Engineer: The target is a HEAT repeat domain-containing protein from Paenibacillus: MINIIEELKKMSQKRGFENKDDFQQLLERCKDITLSNEDVEFLIELYFKAKNLYIRNTILKALVFCEDIDLKDFFLKAFNKERYLDMRLTAIRGYAKYATEKEVEKLMSKFIEILMKRPESTPYNYQEYELLRSVFGLPYLVNQYGYACFIQAYEQVEKQYNAMPDAFKGHFTLNERGDIVQLRSLRESKKMLDEFSSRGN

The starting binder is a nanobody: DVQLQASGGGSVQAGGSLRLSCVASQNLSTRSFMGWYRQVPGSQRERVALIRDEKALFAGSVEGRFTISRDNAKNSIYLQMNNLKPEDSAVYYCRAITLGSYWGQGTQVTVSS

The two are predicted to dock like this:
């Protein structure tokens, strides 16, 4: 059996490692193993060094499932670092395990502020809405914690998503482990979006 | 999966009261939200009330006039609507929020001036 973290450390010594498929695929397996304190320290270091958004997002999802190590400060820093709402929400998911409702409300206030600045009825960030609506995202947080701030965000995301043209809906989601699940083939998704664009929209 | 059956809608004069009921087809976790949304033509559904455990969340426009309760033994929730106003006229939908989201069929509430 390979030691996933030791192999990741070895690969990370090579220039350009962040963009290599084998590195990325191996990193995705970190959410499926038990991580020691030393493993977590490596992943945190890699997270803050990484320039590749996919690497950072993969590490966020792995650390969300870490149960025996207090990651409150890490997830707060990750929330403040990230700019995409789905990555901010993953940081909030990790943070909420260790934080009070009031502390979570502070982060969600910023999240909702960003969400409310979105142009009305624009499909500009439709992929983000698929992620936020997934069972990994806002539905999980609403069901797990029942905080009013999560309900408010979920209702706003629903409102904005429902206002989008149908061409931008129902393409993919995340499962409970945060893995992408296609709801349509990539070819069908491209066809729907191309047809919407060709009608002068 | 989960079916929700709503009842209790109807017509009433302003200042009157109605009580809505909703029964779930199976026992949902006590930590799931159940509650009510309402919709007027041309708008999206908006929250009226949600309940989880002992905590209720109300829309500001109904707070103090409406109460919500849950009978876990009967898989039921109830919305007591007092001091009804014409603005409360809408189709009321029962909702359950778990990892999925489930809706009942709507029941019309009409409040006459």
């Amino acid at each position: 059996m390979i030691n996933i973290i030791e192999e990741l450390k070895k690969m990370s010594q090579k220039r350009g490692f962040e963009n290599k498929d084998d590195f990325q695929q191996l990193l995705e397996r970190c959410k499926d193993i038990t991580l020691s304190n030393e493993d977590v320290e490596f992943l945190i270091e890699l997270y803050f060094k990484a320039k590749n958004l996919y690497i950072r997002n993969t590490i966020l999802k792995a650390l969300v499932f870490c149960e025996d190590i207090d990651l409150k400060d890490f997830f707060l820093k990750a929330f403040n670092k990230e700019r995409y709402l789905d990555m901010r929400l993953t940081a909030i998911r990790g943070y909420a395990k260790y934080a009070t409702e009031k502390e979570v409300e502070k982060l969600m206030s910023k999240f909702i502020e960003i969400l409310m600045k979105r142009p009305e009825s624009t499909p500009y960030n439709y992929q983000e809405y698929e992620l936020l609506r997934s069972v990994f995202g806002l539905p999980y947080l609403v069901n797990q914690y029942g905080y009013a701030c999560f309900i408010q965000a979920y209702e706003q995301v629903e409102k904005q998503y429902n206002a989008m043209p149908d061409a931008f809906k129902g393409h993919f989601t995340l499962n409970e482990r945060g893995d992408i699940v296609q709801l349509r083939s990539l070819r069908e998704s491209k066809k729907m979006l191309d047809e919407f664009s060709s009608r002068g929209n | 999966d989960v079916q929700l059956q709503a009842s209790g809608g109807g017509s009433v004069q302003a200042g009157g009261s109605l009580r809505l009921s909703c029964v779930a087809s199976q026992n949902l976790s006590t930590r799931s939200f159940m509650g009510w949304y309402r919709q007027v033509p041309g708008s999206q559904r908006e929250r009226v009330a949600l309940i989880r455990d002992e905590k209720a969340l109300f829309a500001g426009s109904v707070e103090g006039r409406f109460t919500i309760s849950r009978d876990n033994a009967k898989n039921s929730i109830y919305l007591q609507m007092n001091n009804l106003k014409p603005e409360d006229s809408a189709v009321y939908y029962c909702r359950a929020i778990t990892l999925g989201s489930y809706w009942g069929q709507g029941t019309q509430v009409t409040v006459s001036s």

Where do they meet, numbering each chain sequentially?

Analyst: Nothing here is measured in a lab; the structures and every effect are computed predictions. The site is mostly helical, spanning target residues 135 to 163, plus Glu101 and Glu176. The nanobody's Phe33, Leu50 and Leu57 gather around target Ile151, and its Arg52 hydrogen-bonds to the target backbone at Asn143 and Tyr145. Its Tyr37 and Arg47 engage target Glu155, its Gln44 meets Lys159, and its Arg95 pairs with Glu158.

Engineer: Is G100L, in the nanobody's CDR3, good or bad for binding?

Analyst: Good, by the prediction. Gly100 has no lasting contact, and leucine only grazes target Val135, but neighboring Leu99 now rests against target Tyr140. The benefit may be indirect, with leucine restricting a flexible loop. This mutant becomes the parent sequence.

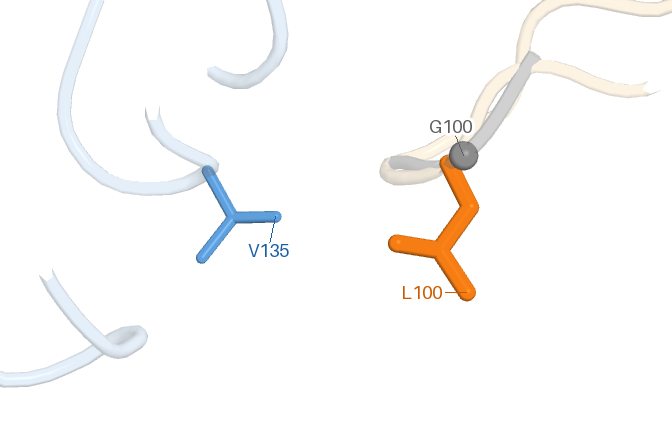
G100L near target Val135, with the old side chain in gray, the new in orange and target residues in blue. These views use one predicted model apiece and draw its polar contacts as dashes; the text follows the consensus of the predictions, so the two can differ.

Engineer: After F33Y+T98L, how well does it bind?

Analyst: Probably far less well; no reliable binding mode is predicted. In the parent sequence, CDR1's Phe33 lies against target Val142, Gly146 and Ile151, while CDR3's Thr98 brushes Pro139 and Asn143. A buried hydroxyl or a bulkier leucine could be responsible. Neither is kept.

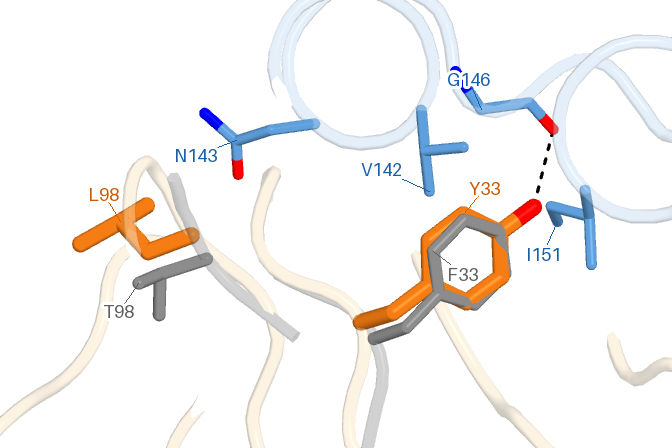
F33Y+T98L with target Val142, Asn143, Gly146 and Ile151.

Engineer: True or false: K55R in CDR2 would boost affinity.

Analyst: True, predicted affinity rises. Lys55 has no steady partner, whereas arginine forms a salt bridge with target Glu101. The charge is unchanged, so its longer reach and broader tip probably matter. Arg55 joins the parent sequence.

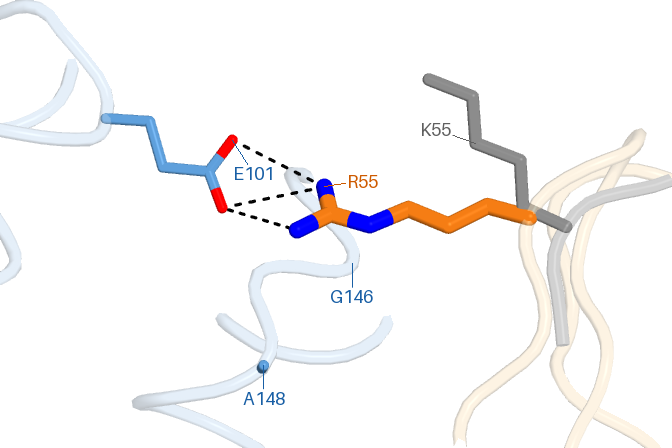
K55R with target Glu101, Gly146 and Ala148.

Engineer: And R95K in CDR3, good or bad?

Analyst: Very bad, with no dependable complex predicted. Arg95 makes a salt bridge to target Glu158, and lysine may be unable to reproduce its geometry despite the same charge. Arg95 stays.

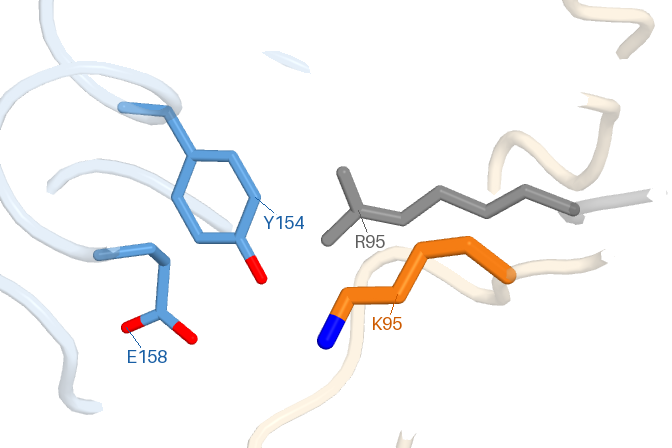
R95K with target Tyr154 and Glu158.

Engineer: How well does it bind after R31K+F33W, both in CDR1?

Analyst: Much better than before, the prediction says. Lys31 gives up arginine's hydrogen bond to the target's Gln144 backbone and just skims Asn143. Trp33 keeps phenylalanine's packing and adds a hydrogen bond to the Val142 backbone, which its ring NH makes possible. Binder Arg52, Arg55 and Arg95 also gain contacts with target Tyr145, Gly146 and Tyr154, respectively. Tryptophan looks the likelier cause, but this mutant cannot separate the two. Both enter the parent sequence.

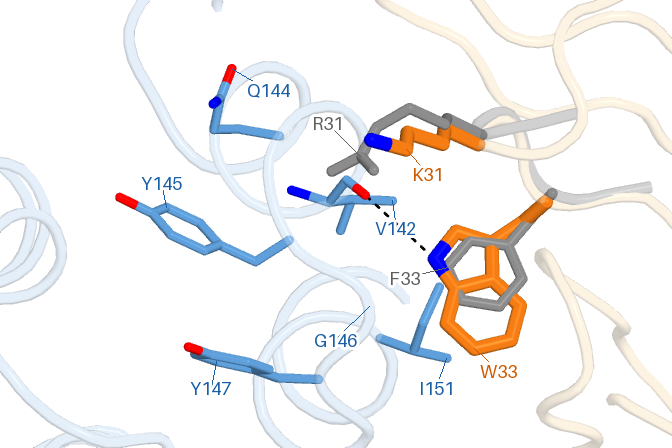
R31K+F33W with target Val142, Gln144, Gly146 and Ile151.

Engineer: True or false: L50V in CDR2 raises affinity.

Analyst: False; predicted affinity stays level. The shorter valine loses leucine's contact with target Ile151, and binder Leu57 slips off it too. Those contacts seem dispensable, perhaps because Trp33 also covers Ile151. The parent sequence keeps Leu50.

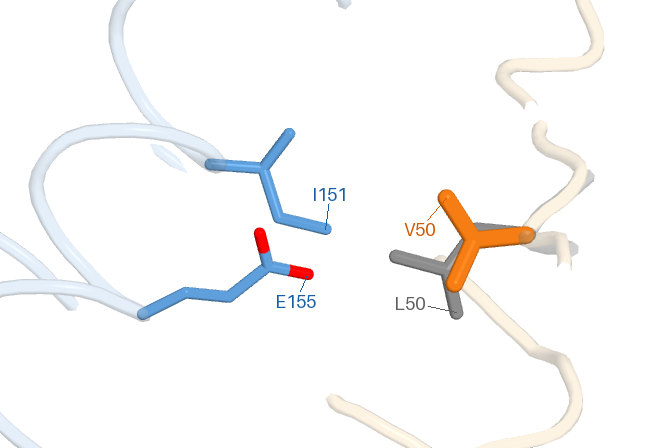
L50V with target Ile151 and Glu155.

Engineer: Is R52N in CDR2 good or bad?

Analyst: Neither, as modelled. Arg52 hydrogen-bonds to the target backbone at Asn143 and Gln144 and lies along Tyr145 and Gly146. Asparagine instead bonds to the Gly146 backbone. Binder Trp33 and Arg55 lose their backbone bonds, and binder Glu54 nears the like-charged target Glu101. New packing by Leu99 on target Val135 and Pro139 may compensate. Arg52 stays.

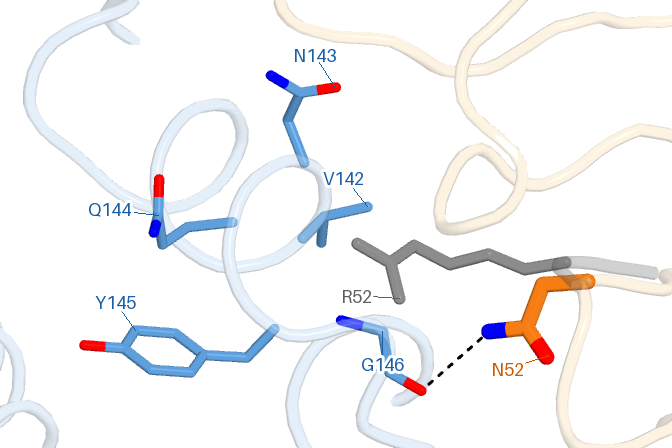
R52N with the target stretch from Val142 to Gly146.

Engineer: After R55T, how does binding look?

Analyst: It is predicted to be much weaker. Short, neutral threonine makes neither arginine's salt bridge to target Glu101 nor its hydrogen bond to the Gly146 backbone. Trp33 also loses its bond to target Val142, suggesting that Arg55 helps seat other residues. The mutant is dropped.

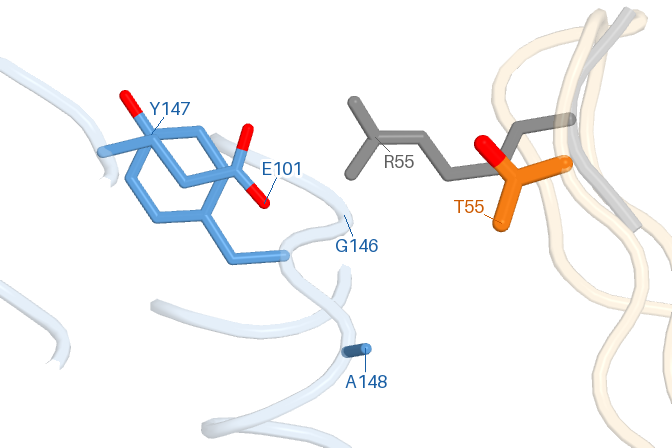
R55T with target Glu101 and Gly146.

Engineer: True or false: I97V in CDR3 improves affinity.

Analyst: False; predicted affinity drops sharply, and no credible docking emerges. Ile97 presses against the ring of target Tyr154. Valine is only one carbon smaller, so this spot may need a minimum of hydrophobic bulk. Ile97 remains.

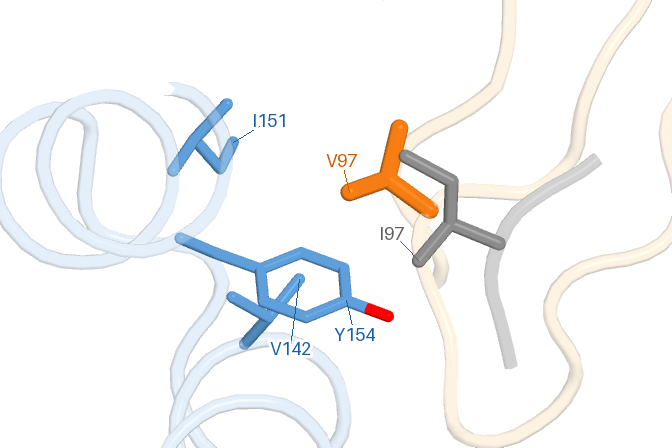
I97V with target Val142, Ile151 and Tyr154.

Engineer: Good or bad for binding: W33V+R52H?

Analyst: Very bad, in the prediction. Val33 still touches target Val142 but loses tryptophan's hydrogen bond and its reach to Gly146 and Ile151. His52 preserves arginine's contacts except the bond to Gln144. Farther away, binder Gln44 releases target Lys159 and Asn162. I suspect position 33, though the pair leaves that open. Neither is kept.

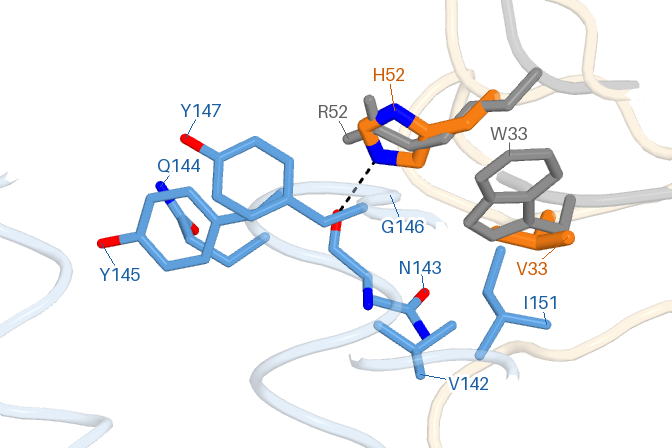
W33V+R52H with target Val142 through Tyr147, and Ile151.

Engineer: How well does it bind with W33F+R55K?

Analyst: Far less well, the computation suggests. Both positions revert to their starting residues. Phe33 retains the packing but cannot donate a hydrogen bond to target Val142, and Lys55 holds neither Glu101 nor Gly146. Binder Arg95 and Ile97 also lose target Tyr154. The blame cannot be divided, and the parent sequence stands.

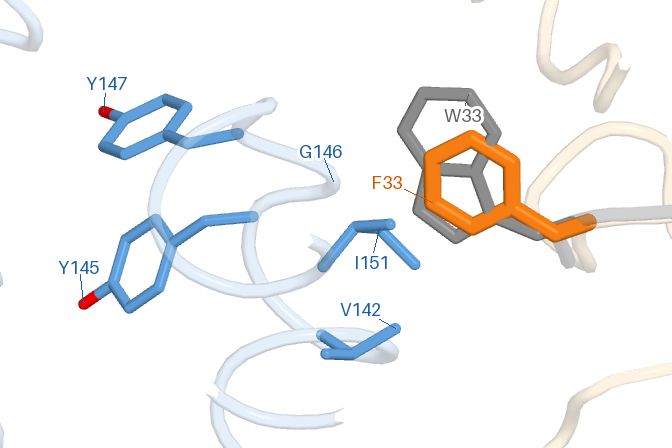
W33F with target Val142, Gly146 and Ile151.

Engineer: True or false: I97F would increase affinity.

Analyst: False; computed affinity holds about steady. Phenylalanine keeps the contact with target Tyr154 and extends to Val142, but binder Trp33, Arg52 and Arg95 lose hydrogen bonds to Val142, Asn143 and Tyr154, respectively. The extra packing may simply offset those losses. Ile97 stays.

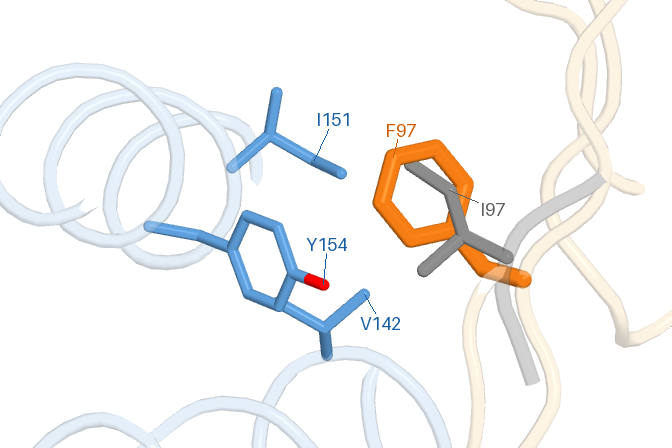
I97F with target Val142, Ile151 and Tyr154.

Engineer: Is W33V alone good or bad?

Analyst: Very bad for predicted binding. Valine again touches only target Val142, without the hydrogen bond, and Arg55 loses its bond to target Gly146. This isolates position 33, where a large ring appears necessary to span the patch from Val142 to Ile151. Trp33 is retained.

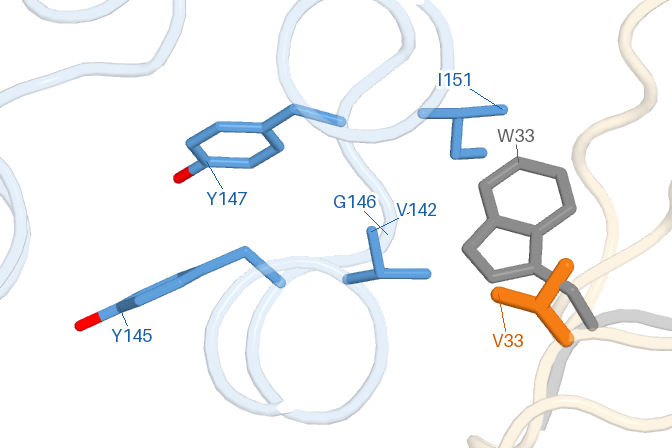
W33V with target Val142, Gly146 and Ile151.

Engineer: After R55H, how well does it bind?

Analyst: Much less well is the expectation. Histidine is shorter than arginine and mostly uncharged at neutral pH, which probably explains why it engages neither target Glu101 nor Gly146. As with threonine, Trp33's backbone bond disappears too. Arg55 stays.

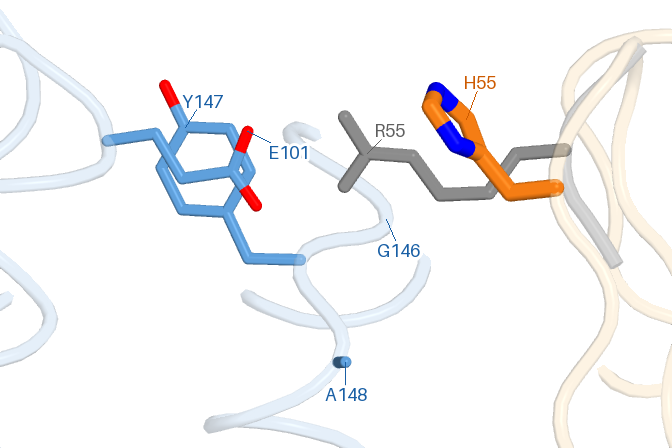
R55H with target Glu101 and Gly146.

Engineer: True or false: R55K+L99F boosts affinity.

Analyst: False; predicted affinity falls. Here Lys55 does keep the links to target Glu101 and Gly146, and CDR3's Phe99 sits against Tyr140 and Asn143, as leucine does. The bond to the target's Val142 backbone passes from Trp33 to Arg52. Such similar contacts don't really explain the decline. Neither mutation is adopted.

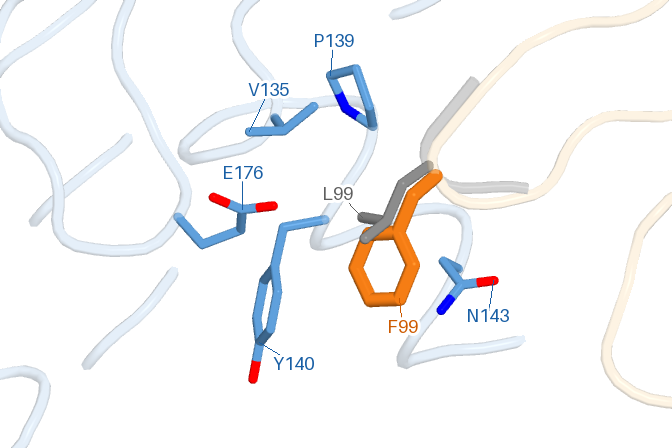
L99F with target Pro139, Tyr140 and Asn143.

Engineer: Good or bad: S101Q in CDR3?

Analyst: Bad, as predicted. Ser101 hardly reaches target Tyr154, while glutamine lies against it and forms a hydrogen bond. However, Arg95 loses its own bond to that tyrosine, and Leu99 leaves target Asn143. The new contact may displace more useful ones. Ser101 stays.

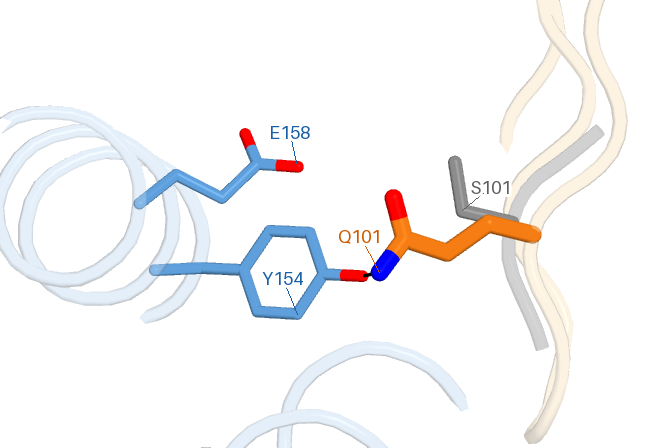
S101Q with target Tyr154 and Glu158.

Engineer: What happens to binding after R52K+I97V?

Analyst: It is predicted to be far weaker, with no trustworthy arrangement of the two chains. Arg52's backbone bonds to target Asn143 and Gln144 are at stake, along with Ile97's packing against Tyr154. I97V alone has the same effect, so this says little about Lys52. The parent sequence is unchanged.

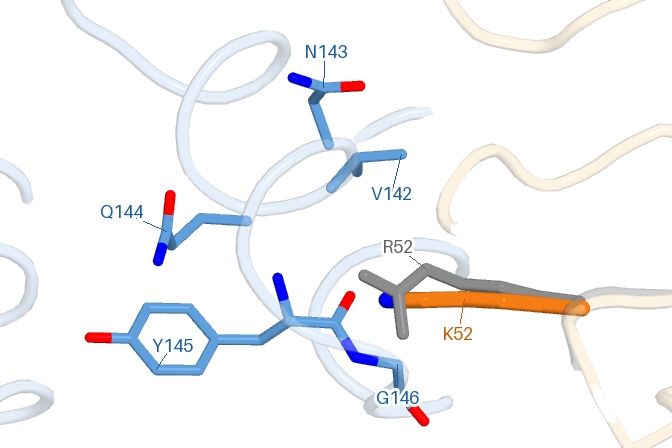
R52K, with the mutant laid onto the earlier design's pose, beside target Val142 through Gly146.

Engineer: True or false: L99S would raise affinity.

Analyst: False; modelled affinity falls steeply. Leu99 nestles against target Tyr140 and Asn143, whereas small, polar serine only brushes Val135, Pro139 and Asn143. Losing hydrophobic cover on the tyrosine is the likely cost. Leu99 stays.

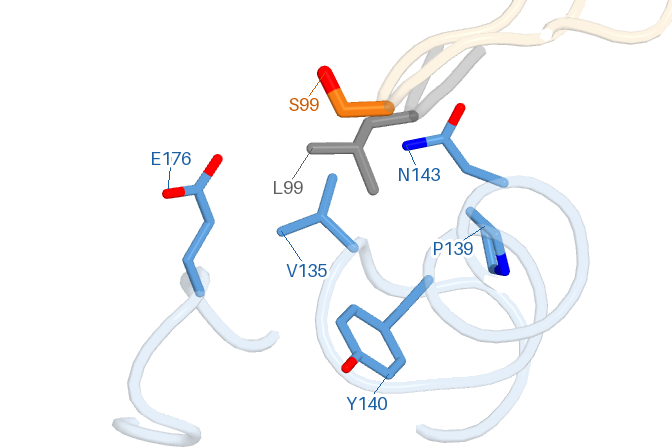
L99S with target Val135, Pro139, Tyr140 and Asn143.

Engineer: Which design comes out best?

Analyst: The one carrying R31K+F33W+K55R+G100L, predicted with a confident interface and much better binding than the start: DVQLQASGGGSVQAGGSLRLSCVASQNLSTKSWMGWYRQVPGSQRERVALIRDERALFAGSVEGRFTISRDNAKNSIYLQMNNLKPEDSAVYYCRAITLLSYWGQGTQVTVSS

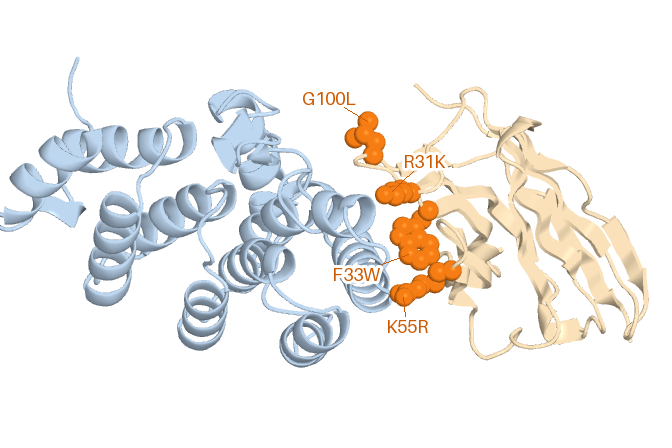
The final complex, with the target in pale blue, the binder in pale orange and side chains that differ from the start as orange spheres.

Engineer: So what does this target want from a binder?

Analyst: The predictions favor tryptophan at binder position 33, covering target Val142, Gly146 and Ile151 while bonding to the backbone. They favor arginines at 55 and 95, facing target Glu101 and Glu158. Position 97 seems to need a hydrophobic side chain at least as large as isoleucine against Tyr154, and 99 suits leucine against Tyr140. Leucine also beats glycine at 100, despite little direct contact.

Positions 50 and 52 are more forgiving, accepting valine and asparagine, respectively. Framework Tyr37, Gln44 and Arg47 contact the target too, but their importance is untested. The predictions argue against shrinking 33, 97 or 99, replacing Arg55 or Arg95 even with lysine, and adding a contact, as Gln101 does, at the expense of existing ones.